Designing a minibinder against homoserine dehydrogenase

The target is homoserine dehydrogenase from Peptoniphilus, possibly a single domain of it: MRIGIIGYGNVGKAFVKLLKIKNKYLETLGINPILTYVLDSKGGIYNSNGIDFDNVIISESLKSNELYDKKINFDFLMSNKDIDVLME

The starting binder has 87 residues: EEEEEEEEEEEEEREKVRKHTAKITKLLRKLAKAIGEGDKEAVQEIAEMIKDEIQEAIKEVAGNPEYLKIFIFLYILFQAALSEAQQ

Computed backbone of the complex, before any changes:
């Protein structure tokens, strides 16, 4: 199950943390969540194989993350559509 | 003709899933915000709305296990958010 998150403020950070906390339990149910997108207003992070939750969580802002790319924006997400659930 | 009707039914089901999912995820964001603000009345109201929407969505996709997994996922996230609020 591929998850995209739009917005990396306090609420977006909370969603990534909840995904990490519940990841193992969800796997026992056959759900296997992976985070493919995390975007802010100007860019984001994308990995079709799943973004590392811990790598994102330690970043106070997305743009400070080494994987951040301004080309990974909402238009890019809508063109690729590598998501099952989008959390806006 | 029967194939066309089957494709239309599948598209309608995908659209229903998409609509329920969008509504639940928006409510989850509002829930997380209300929790962070300490607005206990908003938390309770939003939690009830999320519960009702998930229950409705499950009834509409009961025969499709892949769609059901989406709403089970959203339910577990919802419960996790409430559990964090109790600390």
């Amino acid at each position: 199950m591929r998850i995209g998150i739009i917005g990396y403020g306090n609420v977006g950070k909370a969603f990534v943390k909840l995904l990490k906390i519940k990841n193992k339990y969800l796997e026992t149910l056959g759900i296997n969540p992976i985070l493919t997108y995390v975007l802010d207003s100007k860019g984001g992070i994308y990995n079709s194989n799943g973004i590392d939750f811990d790598n994102v969580i330690i970043s106070e802002s997305l743009k400070s993350n080494e994987l951040y790319d301004k080309k990974i924006n909402f238009d890019f997400l809508m063109s690729n559509k590598d998501i099952d659930v989008l959390m806006e | 003709e029967e194939e066309e009707e089957e494709e239309e039914e599948e598209e309608e089901e995908r659209e229903k899933v998409r609509k329920h999912t969008a509504k639940i995820t928006k409510l989850l964001r509002k829930l997380a915000k209300a929790i962070g603000e300490g607005d206990k009345e908003a938390v309770q109201e939003i939690a009830e709305m999320i519960k009702d929407e998930i229950q409705e969505a499950i009834k509409e996709v009961a025969g499709n296990p892949e769609y059901l997994k989406i709403f089970i996922f959203l339910y577990i996230l919802f419960q996790a958010a409430l559990s964090e609020a109790q600390q």

The target site is largely hydrophobic, combining helical residues (Val11, Phe15, Leu18, Leu19, Lys22, Tyr25, Leu26), strand residues (Met1, Ile3, Val85, Met87) and a loop carrying Gly30 and Ile31. The binder meets it with helix 1 (Thr25, Leu28, Arg29, Ala32) and helix 3 (Lys69, Ile70, Ile72, Phe73, Ile76, Leu77, Ala80).

All structures and binding effects here are computed, and none is measured. Each trial mutates the best design so far, called the parent, and is compared with it.

Trial 1. Predicted binding after E2N and A32V improves. Binder position 2 has no lasting target contact as either residue. Val32 rests against the target's Val11, as alanine did, and its extra methyl groups plausibly fill that hydrophobic contact better, though neither mutation is tested alone. Both carry forward.

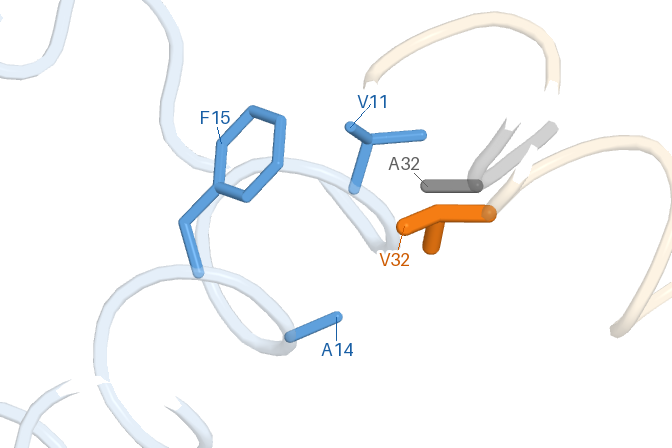
A32V beside target Val11, Ala14 and Phe15, with the old side chain gray, the new one orange and target residues blue. Dashes in these pictures mark polar contacts in a single prediction; the discussion ignores those that don't recur across predictions.

Trial 2. On the matter of L77Y and E84K, modelled binding suffers badly, and no reliable complex emerges. In the parent, Leu77 nestles among the target's Leu18, Leu19 and Met87, while Glu84 touches target Ile21. A bulky, hydroxyl-bearing ring may fit that greasy patch poorly, but the charge reversal could also contribute. The parent stays.

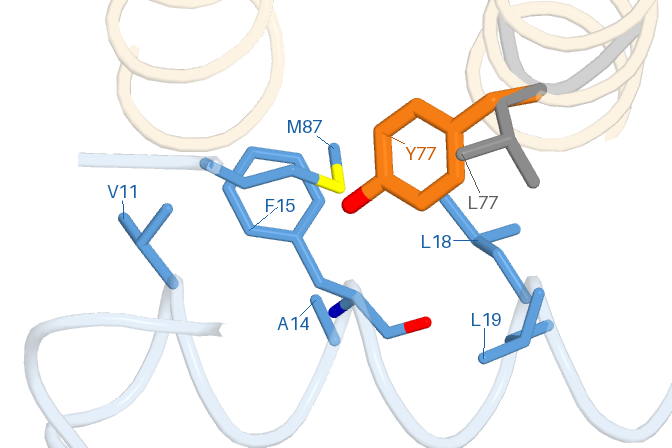
L77Y laid onto the parent's pose, near target Leu18, Leu19 and Met87.

Trial 3. Here is the takeaway for L28A and R29F: predicted binding deteriorates sharply. Ala28 loses leucine's contact with the target's Phe15. Phe29 still meets target Val11, but cannot make arginine's hydrogen bonds to the backbone of target Ile6 and Glu88. Either loss could matter, and both mutations are dropped.

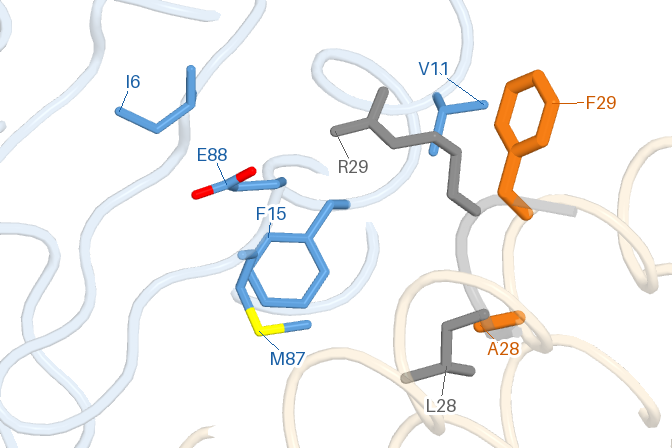
L28A and R29F with target Ile6, Val11, Phe15, Met87 and Glu88.

Trial 4. Checked in silico, T25V with K33V looks like an upgrade. Binder position 25 still lies against target Met87, now with a methyl replacing threonine's hydroxyl, which probably suits this nonpolar neighbor. Position 33 only grazes target Val11 before and after, while binder Ala81 gains contact with target Leu18. Both mutations join the parent.

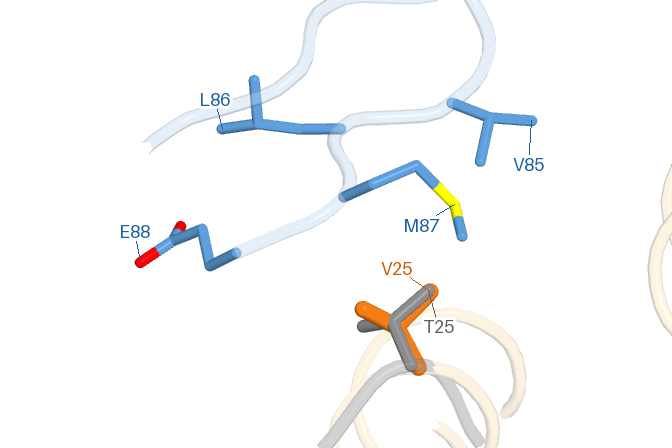
T25V beside target Val85, Leu86, Met87 and Glu88.

Trial 5. For the L74V and L77F variant, the interface is predicted to bind far worse, with no dependable pose. The parent's Leu74 only brushes target Val85, whereas Leu77 sits against target Leu18, Leu19 and Met87. A rigid ring may crowd that patch, and valine, a poorer helix former, may unsettle helix 3. Neither is kept.

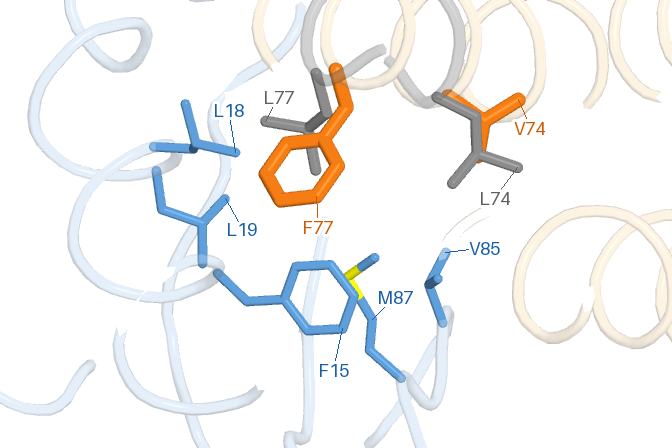
L74V and L77F with target Phe15, Leu18, Leu19, Val85 and Met87.

Trial 6. Predicted binding after L28I, K69R and L74R deteriorates greatly, leaving the binder's placement uncertain. In the parent, Leu28 contacts target Phe15, and Lys69 lies on target Ile31 while hydrogen bonding to the Gly30 backbone. Arg74 would bring charge near the target's nonpolar Val85, a possible cost that cannot be separated from the other changes. The parent stands.

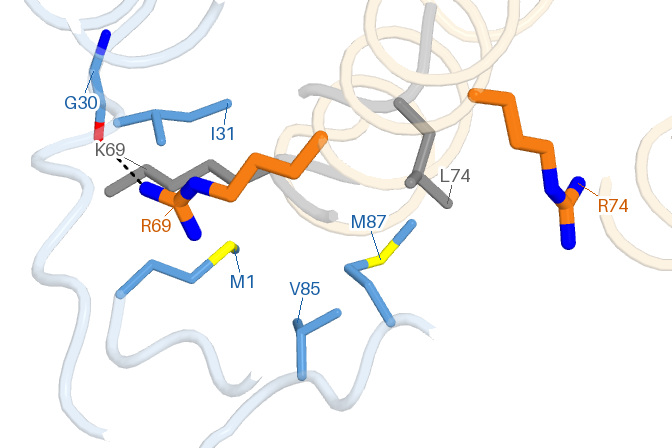
K69R and L74R with target Met1, Gly30, Ile31, Val85 and Met87.

Trial 7. With I70Q and L77F, modelled binding suffers. The more polar Gln70 keeps isoleucine's hydrophobic partners, target Met1 and Val85. Phe77 retains leucine's contacts and adds target Phe15, and binder Arg29 regains a hydrogen bond to target Ile6. However, binder Phe73 loses target Val85, and binder Ala81 loses target Leu18. New contacts need not mean a better fit, and the pair is discarded.

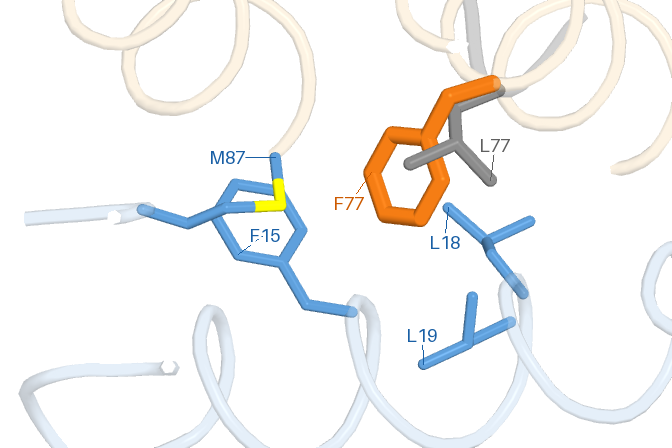
L77F among target Phe15, Leu18, Leu19 and Met87.

Trial 8. The takeaway for F73H, A80S and A81V is that predicted binding deteriorates severely, with no trustworthy pose. The parent's Phe73 reaches target Met1, Ile3, Leu19, Leu26 and Val85, an oily pocket that probably disfavors polar histidine. Ala80 and Ala81 contact target Lys22 and Leu18, respectively, so their replacement may share the blame. None is retained.

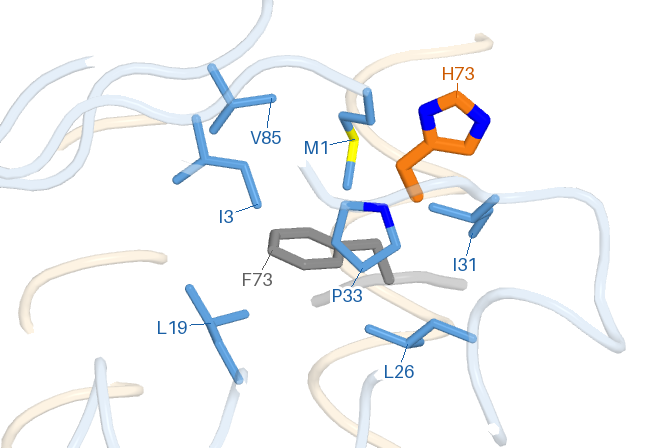
F73H with target Met1, Ile3, Leu19, Leu26, Ile31, Pro33 and Val85.

Trial 9. Checked in silico, I76V with A81L looks like a wash. The smaller Val76 still meets target Lys22, Tyr25 and Leu26, and the larger Leu81 still meets target Leu18. Nearby contacts shuffle, with binder Phe73 trading target Val85 for Pro33. These positions seem to tolerate some resizing, but the parent is unchanged.

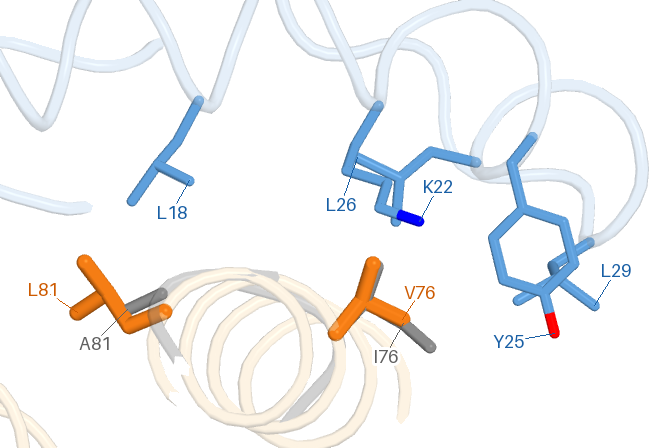
I76V and A81L with target Leu18, Lys22, Tyr25, Leu26 and Leu29.

Trial 10. The K69H, F73Y and L74M variant is predicted to bind much worse, and no convincing complex forms. Histidine may be too short to reproduce Lys69's hydrogen bond to target Gly30, while tyrosine would push a hydroxyl into Phe73's hydrophobic pocket. The replaced Leu74 has only marginal contact with target Val85. All three are set aside.

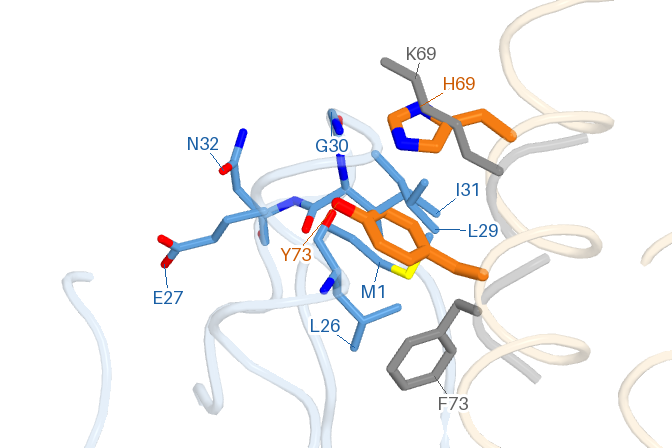
K69H and F73Y laid onto the parent's pose, near target Met1, Leu26, Gly30 and Ile31.

Trial 11. Predicted binding after R29F and F73T deteriorates steeply. In this parent, Arg29 simply rests on target Val11; Phe29 keeps that contact and adds target Glu88. Thr73 holds onto target Met1 and Leu26 but loses Ile3, Leu19 and Val85. An underfilled pocket is a likely explanation, although R29F also featured in the large decline of trial 3. The parent remains.

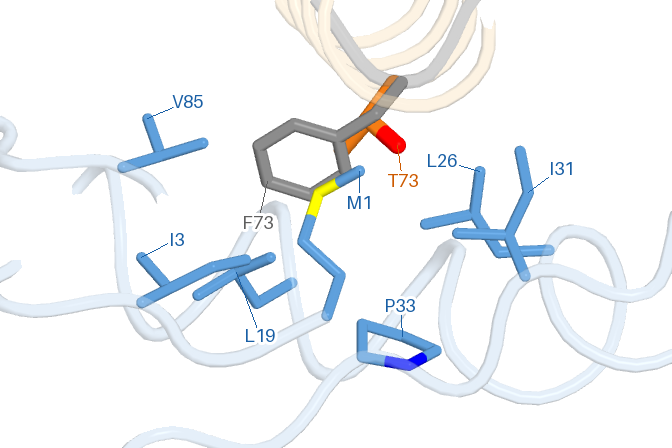
F73T with target Met1, Ile3, Leu19, Leu26, Ile31, Pro33 and Val85.

Trial 12. As for E1N, I76V and A80E, modelled binding improves. Binder position 1 has no persistent target contact, and Val76 preserves isoleucine's partners. Where Ala80 merely touched target Lys22, Glu80 forms a salt bridge with it and also lies against target Leu18 and Ile21. Since I76V was part of a neutral pair in trial 9, the charge pairing is the likeliest source of the gain, though it is not isolated. All three carry forward.

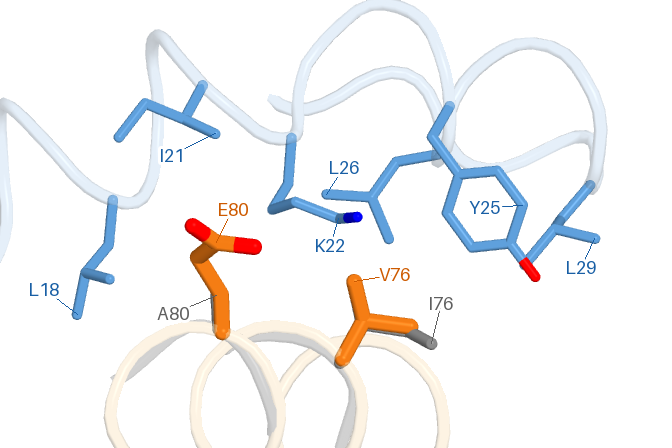
I76V and A80E with target Leu18, Ile21, Lys22, Tyr25, Leu26 and Leu29.

Trial 13. The takeaway for R14Q and I72V is that predicted binding holds steady. Binder position 14 makes no regular target contact either way, and Val72 meets target Ile31 as isoleucine did, suggesting that the extra carbon is dispensable. The parent is kept.

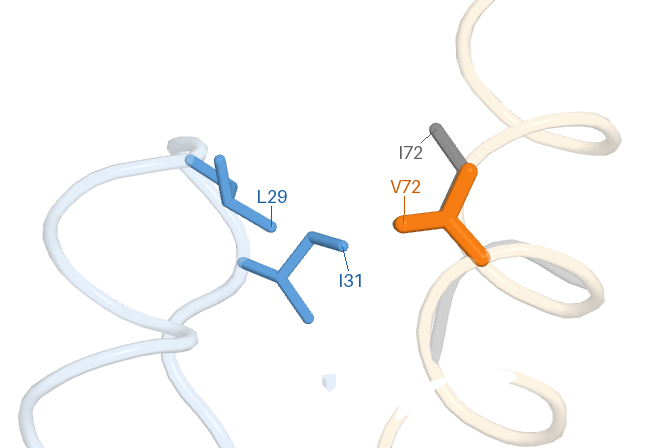
I72V beside target Leu29 and Ile31.

Trial 14. Checked in silico, E13L, T21S and V33I together look like an even trade. Binder position 13 stays out of contact, and Ser21 gives up threonine's faint touch on target Val85. Ile33 meets target Val11 more fully than valine did, but binder Phe73 loses target Pro33 and Val85. These small changes may offset one another, and none is adopted.

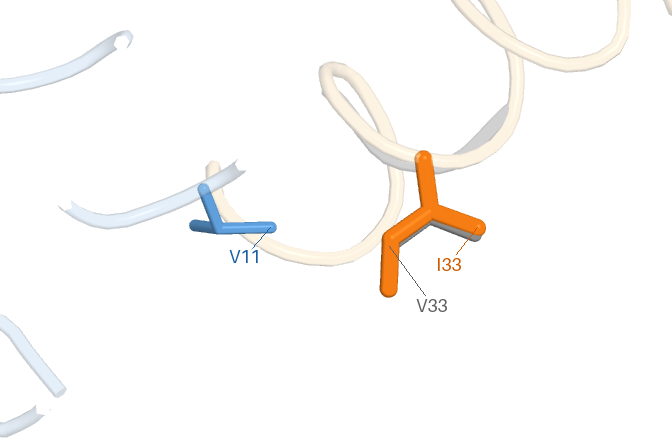
V33I beside target Val11.

Trial 15. For the V32I and L77A variant, the interface is expected to bind far worse. Ile32 keeps valine's contacts with target Val11 and Ala14 and adds Phe15. Ala77, however, hardly reaches target Leu18 and loses leucine's contacts with Leu19 and Lys22. Binder Phe73 and Ala81 also shed contacts, suggesting that a cavity at position 77 loosens helix 3 against the target. Both mutations are dropped.

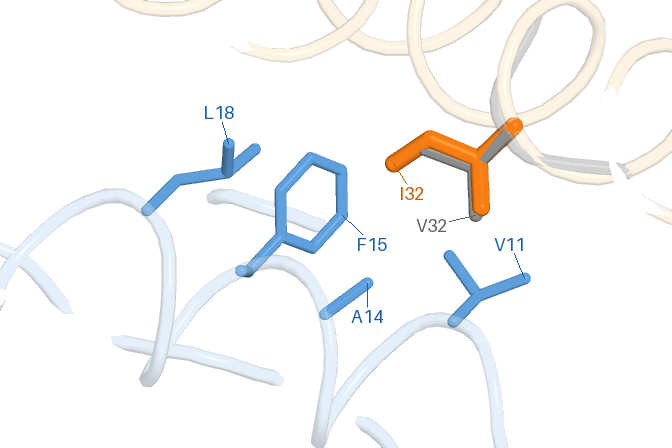
V32I with target Val11, Ala14, Phe15 and Leu18.

Trial 16. Predicted binding after L28Q, I70H and I72T deteriorates drastically, with no credible pose. In the parent, Leu28 covers target Phe15, Ile70 covers target Met1 and Val85, and Ile72 covers target Ile31. Each mutation puts a more polar group against hydrophobic surface, which probably explains their combined cost. The parent stays.

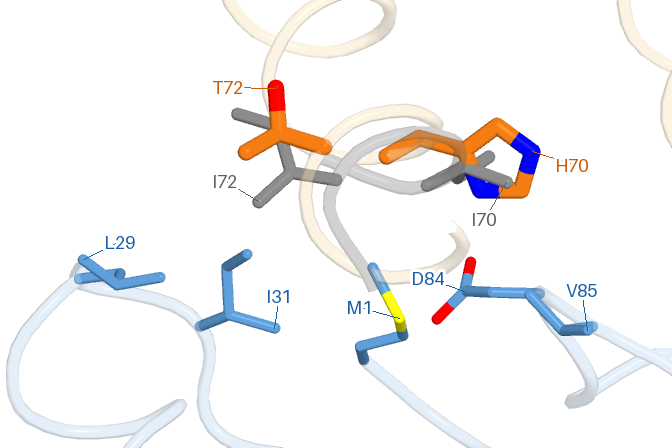
I70H and I72T laid onto the parent's pose, near target Met1, Ile31 and Val85.

The best design is the product of trial 12, carrying E1N, E2N, T25V, A32V, K33V, I76V and A80E. It is predicted to bind far better than the starting binder, with a confidently modelled interface.

Its sequence is: NNEEEEEEEEEEEREKVRKHTAKIVKLLRKLVVAIGEGDKEAVQEIAEMIKDEIQEAIKEVAGNPEYLKIFIFLYVLFQEALSEAQQ

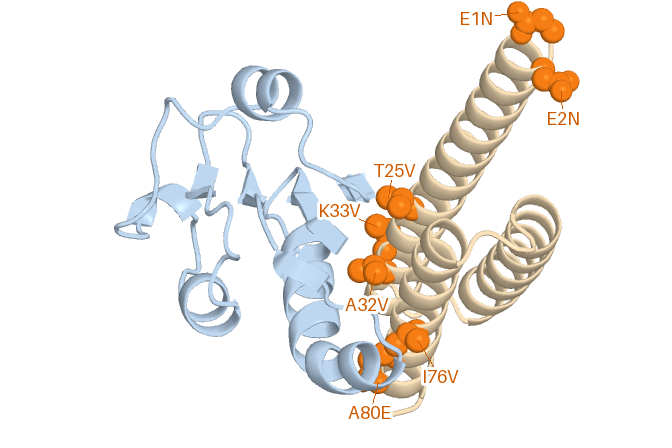
The whole final complex, with the target pale blue, the binder pale orange and side chains that differ from the start as orange spheres.

The predictions favor a closely fitted hydrophobic core on binder helix 3, with the caution that every trial combines mutations. Phe73 fills the pocket lined by target Met1, Ile3, Leu19, Leu26, Pro33 and Val85, and Leu77 lies against target Leu18, Leu19 and Lys22. Around them, binder positions 70, 72 and 76 suit aliphatic side chains, with valine sufficient at 72 and 76. On helix 1, the favored set is Val25 against target Met87, Leu28 against Phe15, and Val32 against Val11 and Ala14.

At the rim, the models favor Glu80 paired with target Lys22, Lys69 bonded to the target's Gly30 backbone, and arginine retained at binder position 29. They argue against polar or small replacements for Phe73, aromatic residues or alanine at 77, phenylalanine at 29, replacing Leu28 or Leu74, and polar side chains over the target's hydrophobic patches.